# Mutational analysis of a minibinder against an Enterococcus PcfJ domain-containing protein

Target, PcfJ domain-containing protein from Enterococcus: MKQVRRLKTFKLKQHGKYSLLVKHLQSHPHFKLIKTNKELFLEGSTMHHCVYSYLEKIQRGGSTIWKYERRKHRYTVEIEKRKYGNYEVVQCYGKYDSLPDEQELQVIRKIVAAIPYK

Starting minibinder: SLQKYLLKEIKSFKKEVTALYKKLEKKAKKAKGKEKKKLENYLNRLNTLIIAADLFIDVLENPELPERYLKKMERDFNLMKKIFEKIKKQLQ

A model of the two together, with the target as the first chain:
């Protein structure tokens, strides 16, 4: 409040290698893709995460970042395209980088593993 | 402790970035055309660093955080410092 600052919102680069991931996962009721720098900073604020390294990685096509919410479970989920073309969860953390519920993590991993890929 | 160290360093960094931001803001008010646009671009980049620093400070002021988390913050902070140095060099 004491200092007026304008955060200029820009869209994060949408890399073609993630098009199938986004197509199939974005419609899933518990996942929301982070699409802008502002959304990423808001995720960092809400979840108390270090977000700056994600910005660079997303822009390079190194990963995608998703908000996950189901019942009491709330995670920030990082999904990458692996060398063989499949998508995998590479990080999944709750507030303050807390570890996720193991059963819920396996559900998330199964959902991501079922996504078609080339 | 690493947490106390990072909190102190990030607060100092924020002060430095804010000082440059205010200096360029004054210049941008007097500038026109291409020079104004150039200064506004730097202002946006500095503001991004300030917002990121504020997020780190908010987190670091909570109860003791896990070492793994603090190491991740240290890496991000080092990147922020590199970006700030690059901006200062480009303004010379």

All structures and binding effects described here were predicted by computation, not measured.

## 1. I51->N/L79->F

In simulations of the complex, the I51->N/L79->F mutant was predicted to bind less favorably than the baseline, which was the starting design. Binder I51, in helix 2, had rested against target L7, and binder L79, in helix 3, against target Y52. The mutant could not be placed reliably. A polar amide may have suited the leucine surface poorly, or the new ring may have crowded the tyrosine, but the two effects were not separated.

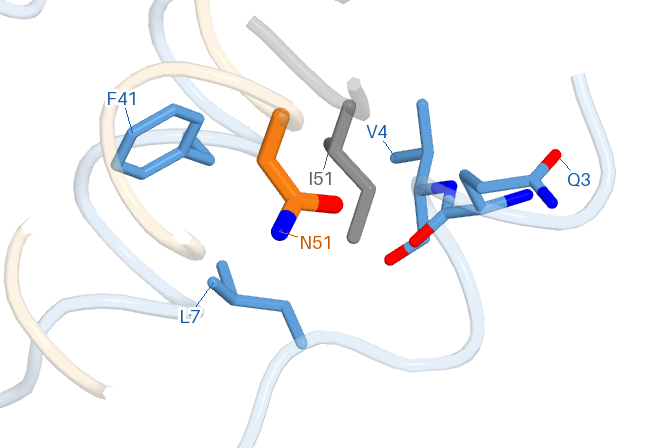
The I51->N site with target Q3, V4, L7 and F41, showing the old side chain in gray, the new one in orange and target residues in blue. Only one of the repeated predictions is pictured each time, with dashes for its possible hydrogen bonds; a bond that most other predictions lack is treated as absent in the text.

## 2. Y69->F

Once Y69->F was introduced, the predicted interaction persisted essentially unaltered, and the baseline was retained. From helix 3, binder Y69 had hydrogen-bonded to the backbone of target H48 and contacted target H48, H49, C50 and D97. Phenylalanine, lacking the hydroxyl, kept only the C50 and D97 contacts, while binder D76 gained one with C50. The hydroxyl therefore appeared dispensable in this setting.

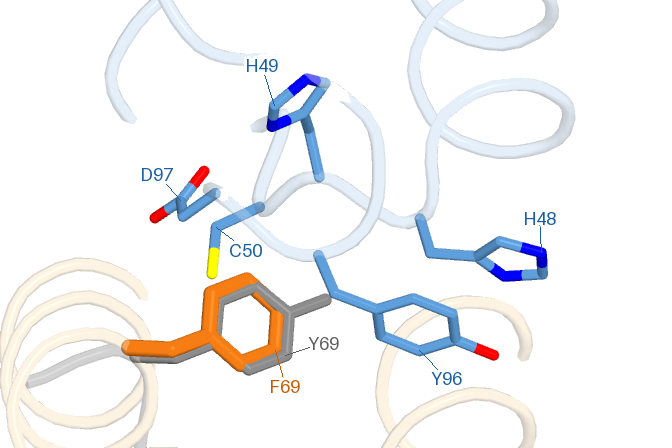
Y69->F beside target H48, H49, C50, Y96 and D97.

## 3. D76->I

With D76->I, computed binding came out weaker than for the baseline. Binder D76, in helix 3, had lain against target Y52 and S53, hydrogen-bonding to the backbone of both and to the serine side chain. No dependable binding mode emerged with isoleucine. A hydrocarbon side chain cannot accept hydrogen bonds, so it probably left these target groups without a partner.

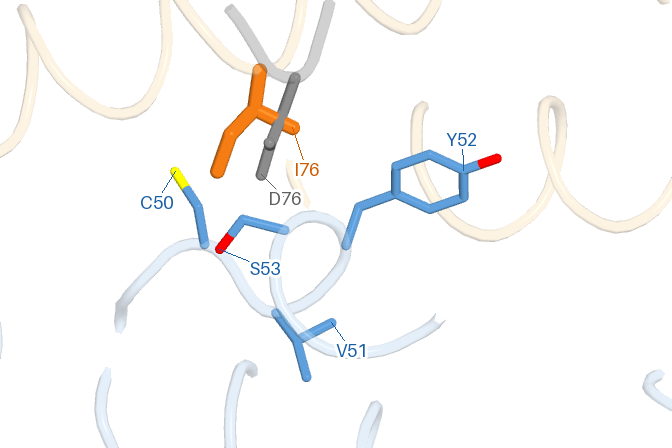
D76->I with target C50, V51, Y52 and S53.

## 4. R68->K/Y69->F

The R68->K/Y69->F mutant was predicted to bind less favorably than the baseline. Binder R68, in helix 3, had contacted target Y93 and engaged target D97 through a salt bridge and a backbone hydrogen bond. The mutant's position on the target was uncertain. Because Y69->F alone had been neutral, the loss pointed to R68->K or to the combination. Lysine kept the charge but may not have reproduced arginine's reach and hydrogen bonding.

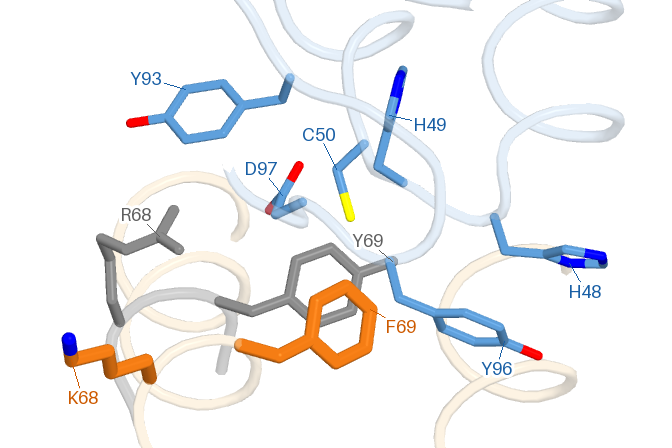
R68->K/Y69->F near target H48, H49, C50, Y93, Y96 and D97.

## 5. N62->R/I83->E

Once N62->R/I83->E was introduced, the predicted interaction strengthened greatly, and this mutant became the baseline. In the binder loop between helices 2 and 3, R62 hydrogen-bonded to and lay against target Y96, as asparagine had. In helix 3, E83 only grazed target Y52, against which isoleucine had packed. Binder Y69 also gained a contact with Y96. These modest changes did not explain so large a gain, and neither mutation could be credited alone.

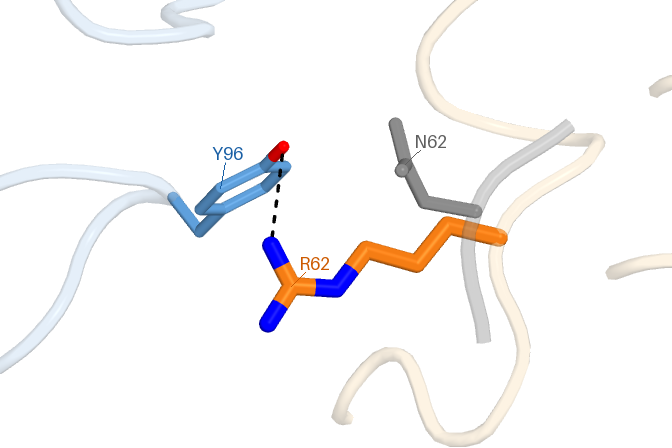
N62->R next to target Y96.

## 6. R62->L/E83->W

With R62->L/E83->W, modelled binding came out far weaker than for the baseline. Leucine could not maintain binder R62's hydrogen bond to target Y96, and tryptophan put a bulky ring where binder E83 had only brushed target Y52. No reliable complex was obtained. Both positions had exchanged a charged side chain for a hydrophobic one, and either could have been responsible.

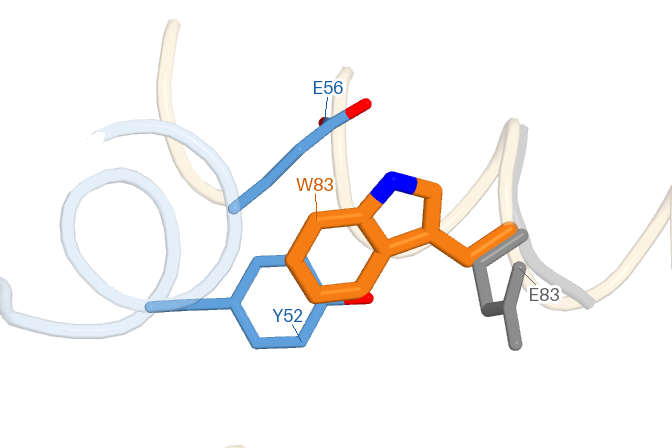
E83->W laid onto the earlier design's pose, with target Y52 and E56.

## 7. A52->V/E83->F

In simulations, the A52->V/E83->F mutant was predicted to bind far less favorably than the baseline. Binder A52, in helix 2, had sat against target Y52, the same residue that binder E83 skimmed. The mutant had no well-defined placement. Branched valine may have been too large for the alanine's space, although an aromatic residue at position 83 had now accompanied a large loss for the second time.

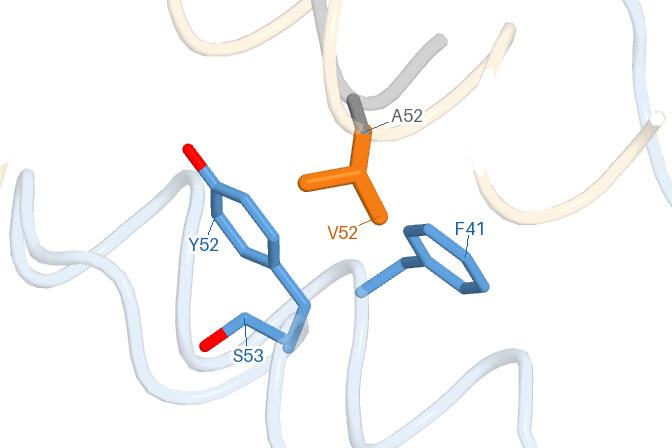
A52->V among target F41, Y52 and S53.

## 8. T48->F

Once T48->F was introduced, the predicted interaction weakened sharply relative to the baseline. Binder T48, in helix 2, had fitted against target F41 and Y52, whereas the mutant could not be docked with confidence. Although this aromatic patch might have seemed to invite another ring, it probably had too little room for one.

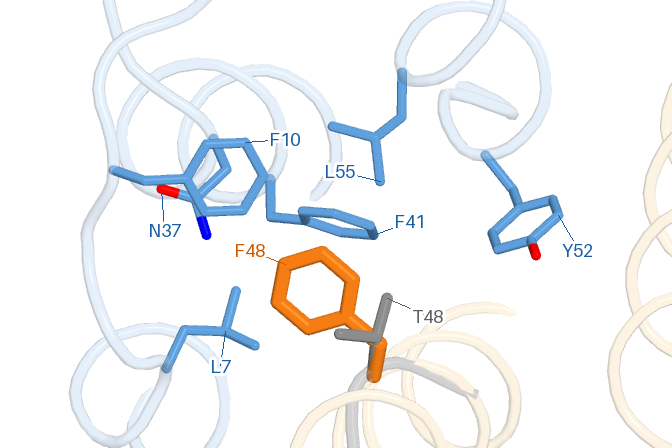
T48->F laid onto the earlier design's pose, with target L7, F10, N37, F41, Y52 and L55.

## 9. T48->P/R62->E

With T48->P/R62->E, computed binding came out far weaker than for the baseline. The mutations replaced the binder residues facing target F41 and Y52 (T48) and target Y96 (R62), and no trustworthy arrangement resulted. Proline lacks a backbone NH and may have distorted helix 2, while glutamate reversed the loop residue's charge. Their contributions could not be distinguished.

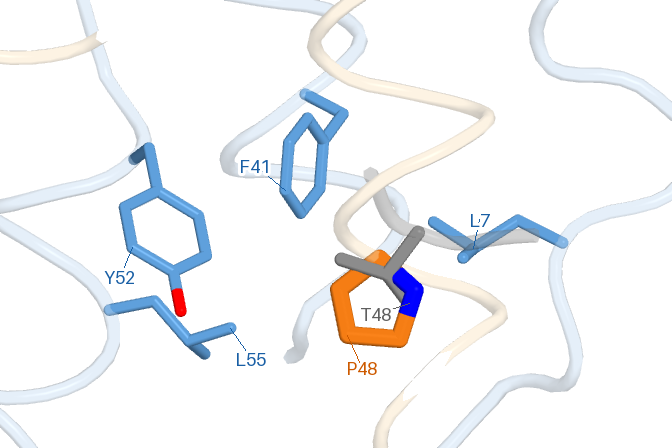
T48->P with target L7, F41, Y52 and L55.

## 10. M73->Y

The M73->Y mutant was predicted to bind about as favorably as the baseline and was not carried forward. Binder M73, in helix 3, had contacted target C50. Tyrosine kept that contact, reached target H49 and hydrogen-bonded to the C50 backbone. Binder L55 also gained target G44, but binder V59 lost target Y96 and binder Y69 lost C50. The gains and losses may have cancelled.

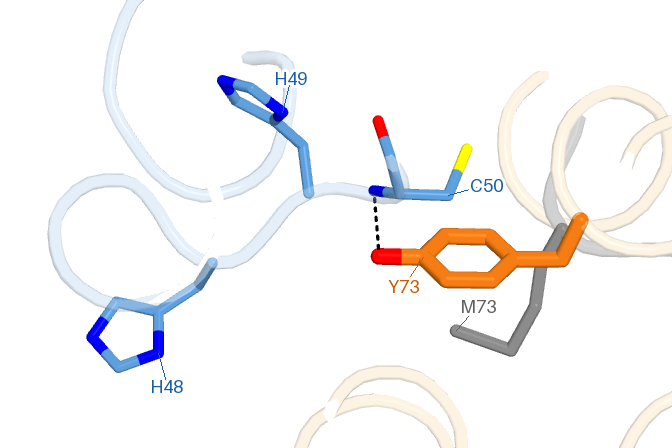
M73->Y alongside target H48, H49 and C50.

## 11. P66->E

Once P66->E was introduced, the predicted interaction remained much as it was, and the baseline stood. Neither proline nor glutamate at this binder loop position made a persistent contact with the target. The added charge and backbone flexibility were apparently tolerated because the site lay outside the interface.

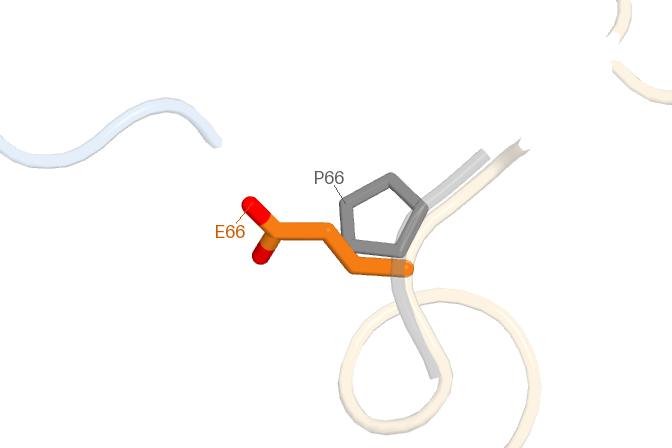
P66->E, with no target residue near enough to be drawn.

## 12. D54->P

With D54->P, modelled binding came out far weaker than for the baseline. Binder D54 had only grazed target Q3, and proline made no lasting contact. Binder L55 gained target G44 and binder D58 hydrogen-bonded to target H48, while binder Y69 lost target C50. These shifts hardly accounted for the loss. More plausibly, proline disturbed helix 2, which presented much of the binding surface.

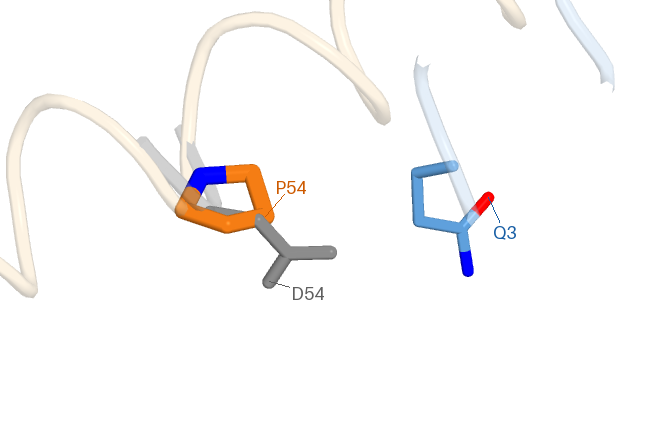
D54->P near target Q3.

## 13. L55->V

In simulations, the L55->V mutant was predicted to bind less favorably than the baseline. Both leucine and valine at this position in binder helix 2 contacted target S45, but binder V59 lost its contact with target Y96. That contact had also disappeared in the neutral M73->Y mutant, so it was an incomplete explanation. Valine's shorter reach and lower helix propensity may have mattered.

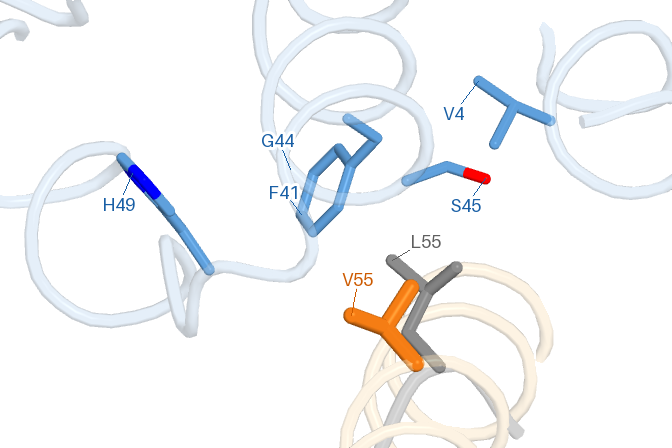
L55->V with target V4, F41, G44, S45 and H49.

## 14. V59->Q/R62->M

Once V59->Q/R62->M was introduced, the predicted interaction weakened relative to the baseline. Binder V59, in helix 2, had packed against target H48 and Y96, whereas glutamine only brushed target G44, H48 and H49. Binder M62 lacked arginine's hydrogen bond and scarcely reached Y96, which binder Y69 also lost. New contacts from binder A52, D54 and L55 to target F41, Q3 and V4, respectively, apparently did not offset the looser fit around Y96.

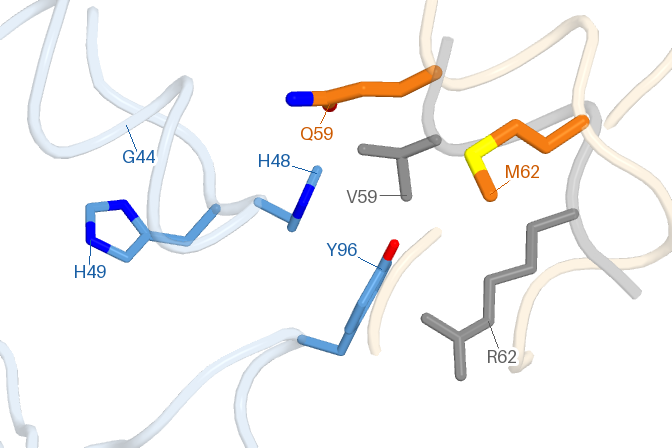
V59->Q/R62->M with target G44, H48, H49 and Y96.

## 15. A52->G

With A52->G, computed binding came out far weaker than for the baseline. Binder A52 had rested on target Y52, but glycine made only marginal contact with target F41. Binder D76 lost its hydrogen bonds to the backbone of target Y52 and S53, and binder V59 lost target Y96. The methyl group may have both steadied helix 2 and seated it on the target, with effects extending to helix 3.

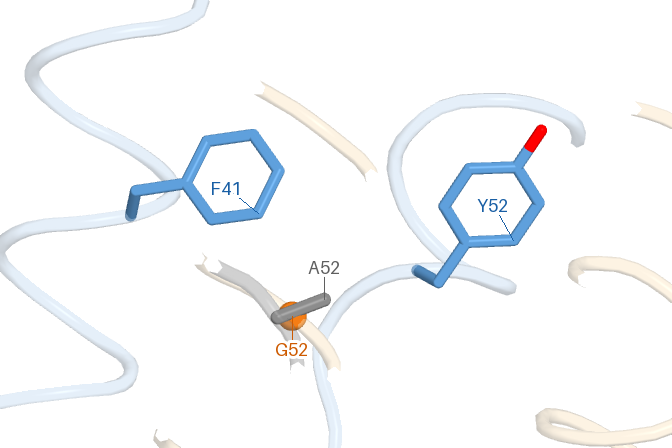
A52->G facing target F41 and Y52.

## 16. K72->F

The K72->F mutant was predicted to bind less favorably than the baseline. Binder K72, in helix 3, had hydrogen-bonded to target Q91 and formed a salt bridge with target D97, whereas phenylalanine found no stable partner. Binder L55 gained target G44, while binder V59 and Y69 lost target Y96 and C50, respectively. An uncharged ring was probably a poor match for this polar, acidic site.

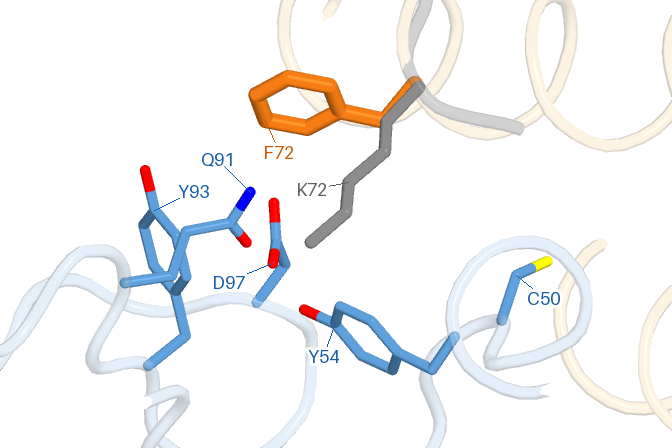
K72->F with target C50, Y54, Q91, Y93 and D97.

## 17. F56->D

Once F56->D was introduced, the predicted interaction strengthened greatly, and this mutant became the baseline. Binder F56, in helix 2, had packed against target C50, which aspartate scarcely reached. Binder A52, L55 and V59 gained contacts with target F41, V51 and H49, respectively. Binder V59 lost target Y96, binder R62 lost its hydrogen bond to Y96, and binder Y69 no longer packed against C50. Since aspartate itself made so little contact, removing the ring may have let helix 2 settle more favorably.

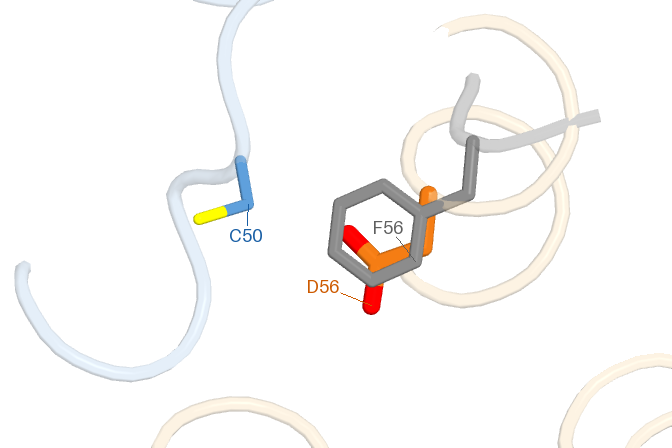
F56->D beside target C50.

## 18. V59->N/K72->R

With V59->N/K72->R, modelled binding came out far weaker than for the baseline. Binder V59 had lain against target H48 and H49, whereas asparagine only skimmed target H48 and Y52. Binder R72 kept the salt bridge with target D97 but lacked lysine's contact with target C50 and its hydrogen bonds to target Y54 and Q91.

Elsewhere, binder D54 gained target Q3, and binder L55 and D56 engaged target Y52. Binder L49 lost Y52, binder L55 lost target V51, and binder Y69 lost its hydrogen bond to the C50 backbone. The interface seemed to have shifted, though neither mutation could be singled out.

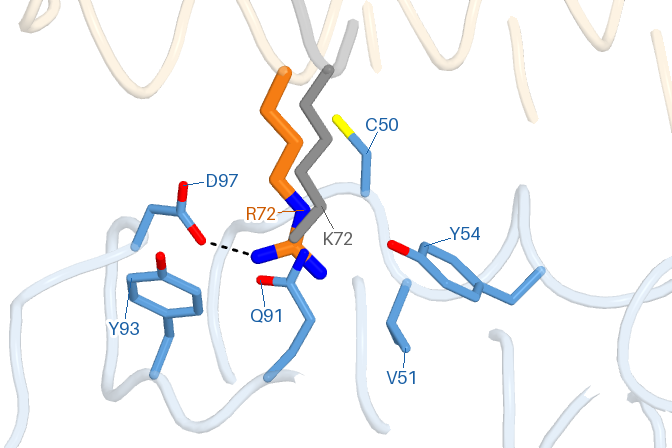
K72->R with target C50, V51, Y54, Q91, Y93 and D97.

## Final design and target preferences

The best design was mutant 17, which carried F56->D/N62->R/I83->E. It had a confidently modelled interface and was predicted to bind far more favorably than the starting design.

Final sequence: SLQKYLLKEIKSFKKEVTALYKKLEKKAKKAKGKEKKKLENYLNRLNTLIIAADLDIDVLERPELPERYLKKMERDFNLMKKEFEKIKKQLQ

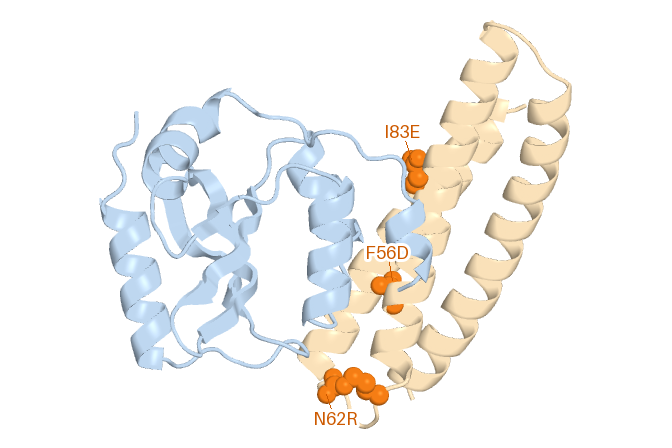
The final complex, with the target in pale blue, the binder in pale orange and side chains that differ from the start as orange spheres.

The predictions favored close, mostly nonpolar packing from binder helix 2. Compact T48 and A52 fitted against target F41 and Y52, I51 covered target Q3, V4, L7 and F41, L55 met target G44 and V51, and V59 met target H48 and H49. Binder L49, L79 and M80 also surrounded target Y52.

From helix 3, the predictions favored specific polar partners: aspartate at binder position 76 for the backbone of target Y52 and S53, and lysine at 72 for target Y54, Q91 and D97. Near target C50, binder position 69 had tolerated tyrosine or phenylalanine and position 73 methionine or tyrosine, while aspartate was much preferred to phenylalanine at 56. Binder R62, against target Y96, and E83 were supported only as a pair.

The predictions disfavored proline in helix 2, a bulky ring at binder position 48, glycine at 52, valine at 55, and hydrophobic replacements at 72 or 76. Polar residues at 51 or 59, valine at 52, lysine at 68, arginine at 72 and aromatics at 79 or 83 also fared poorly, but only in double mutants, so the case against each was less certain.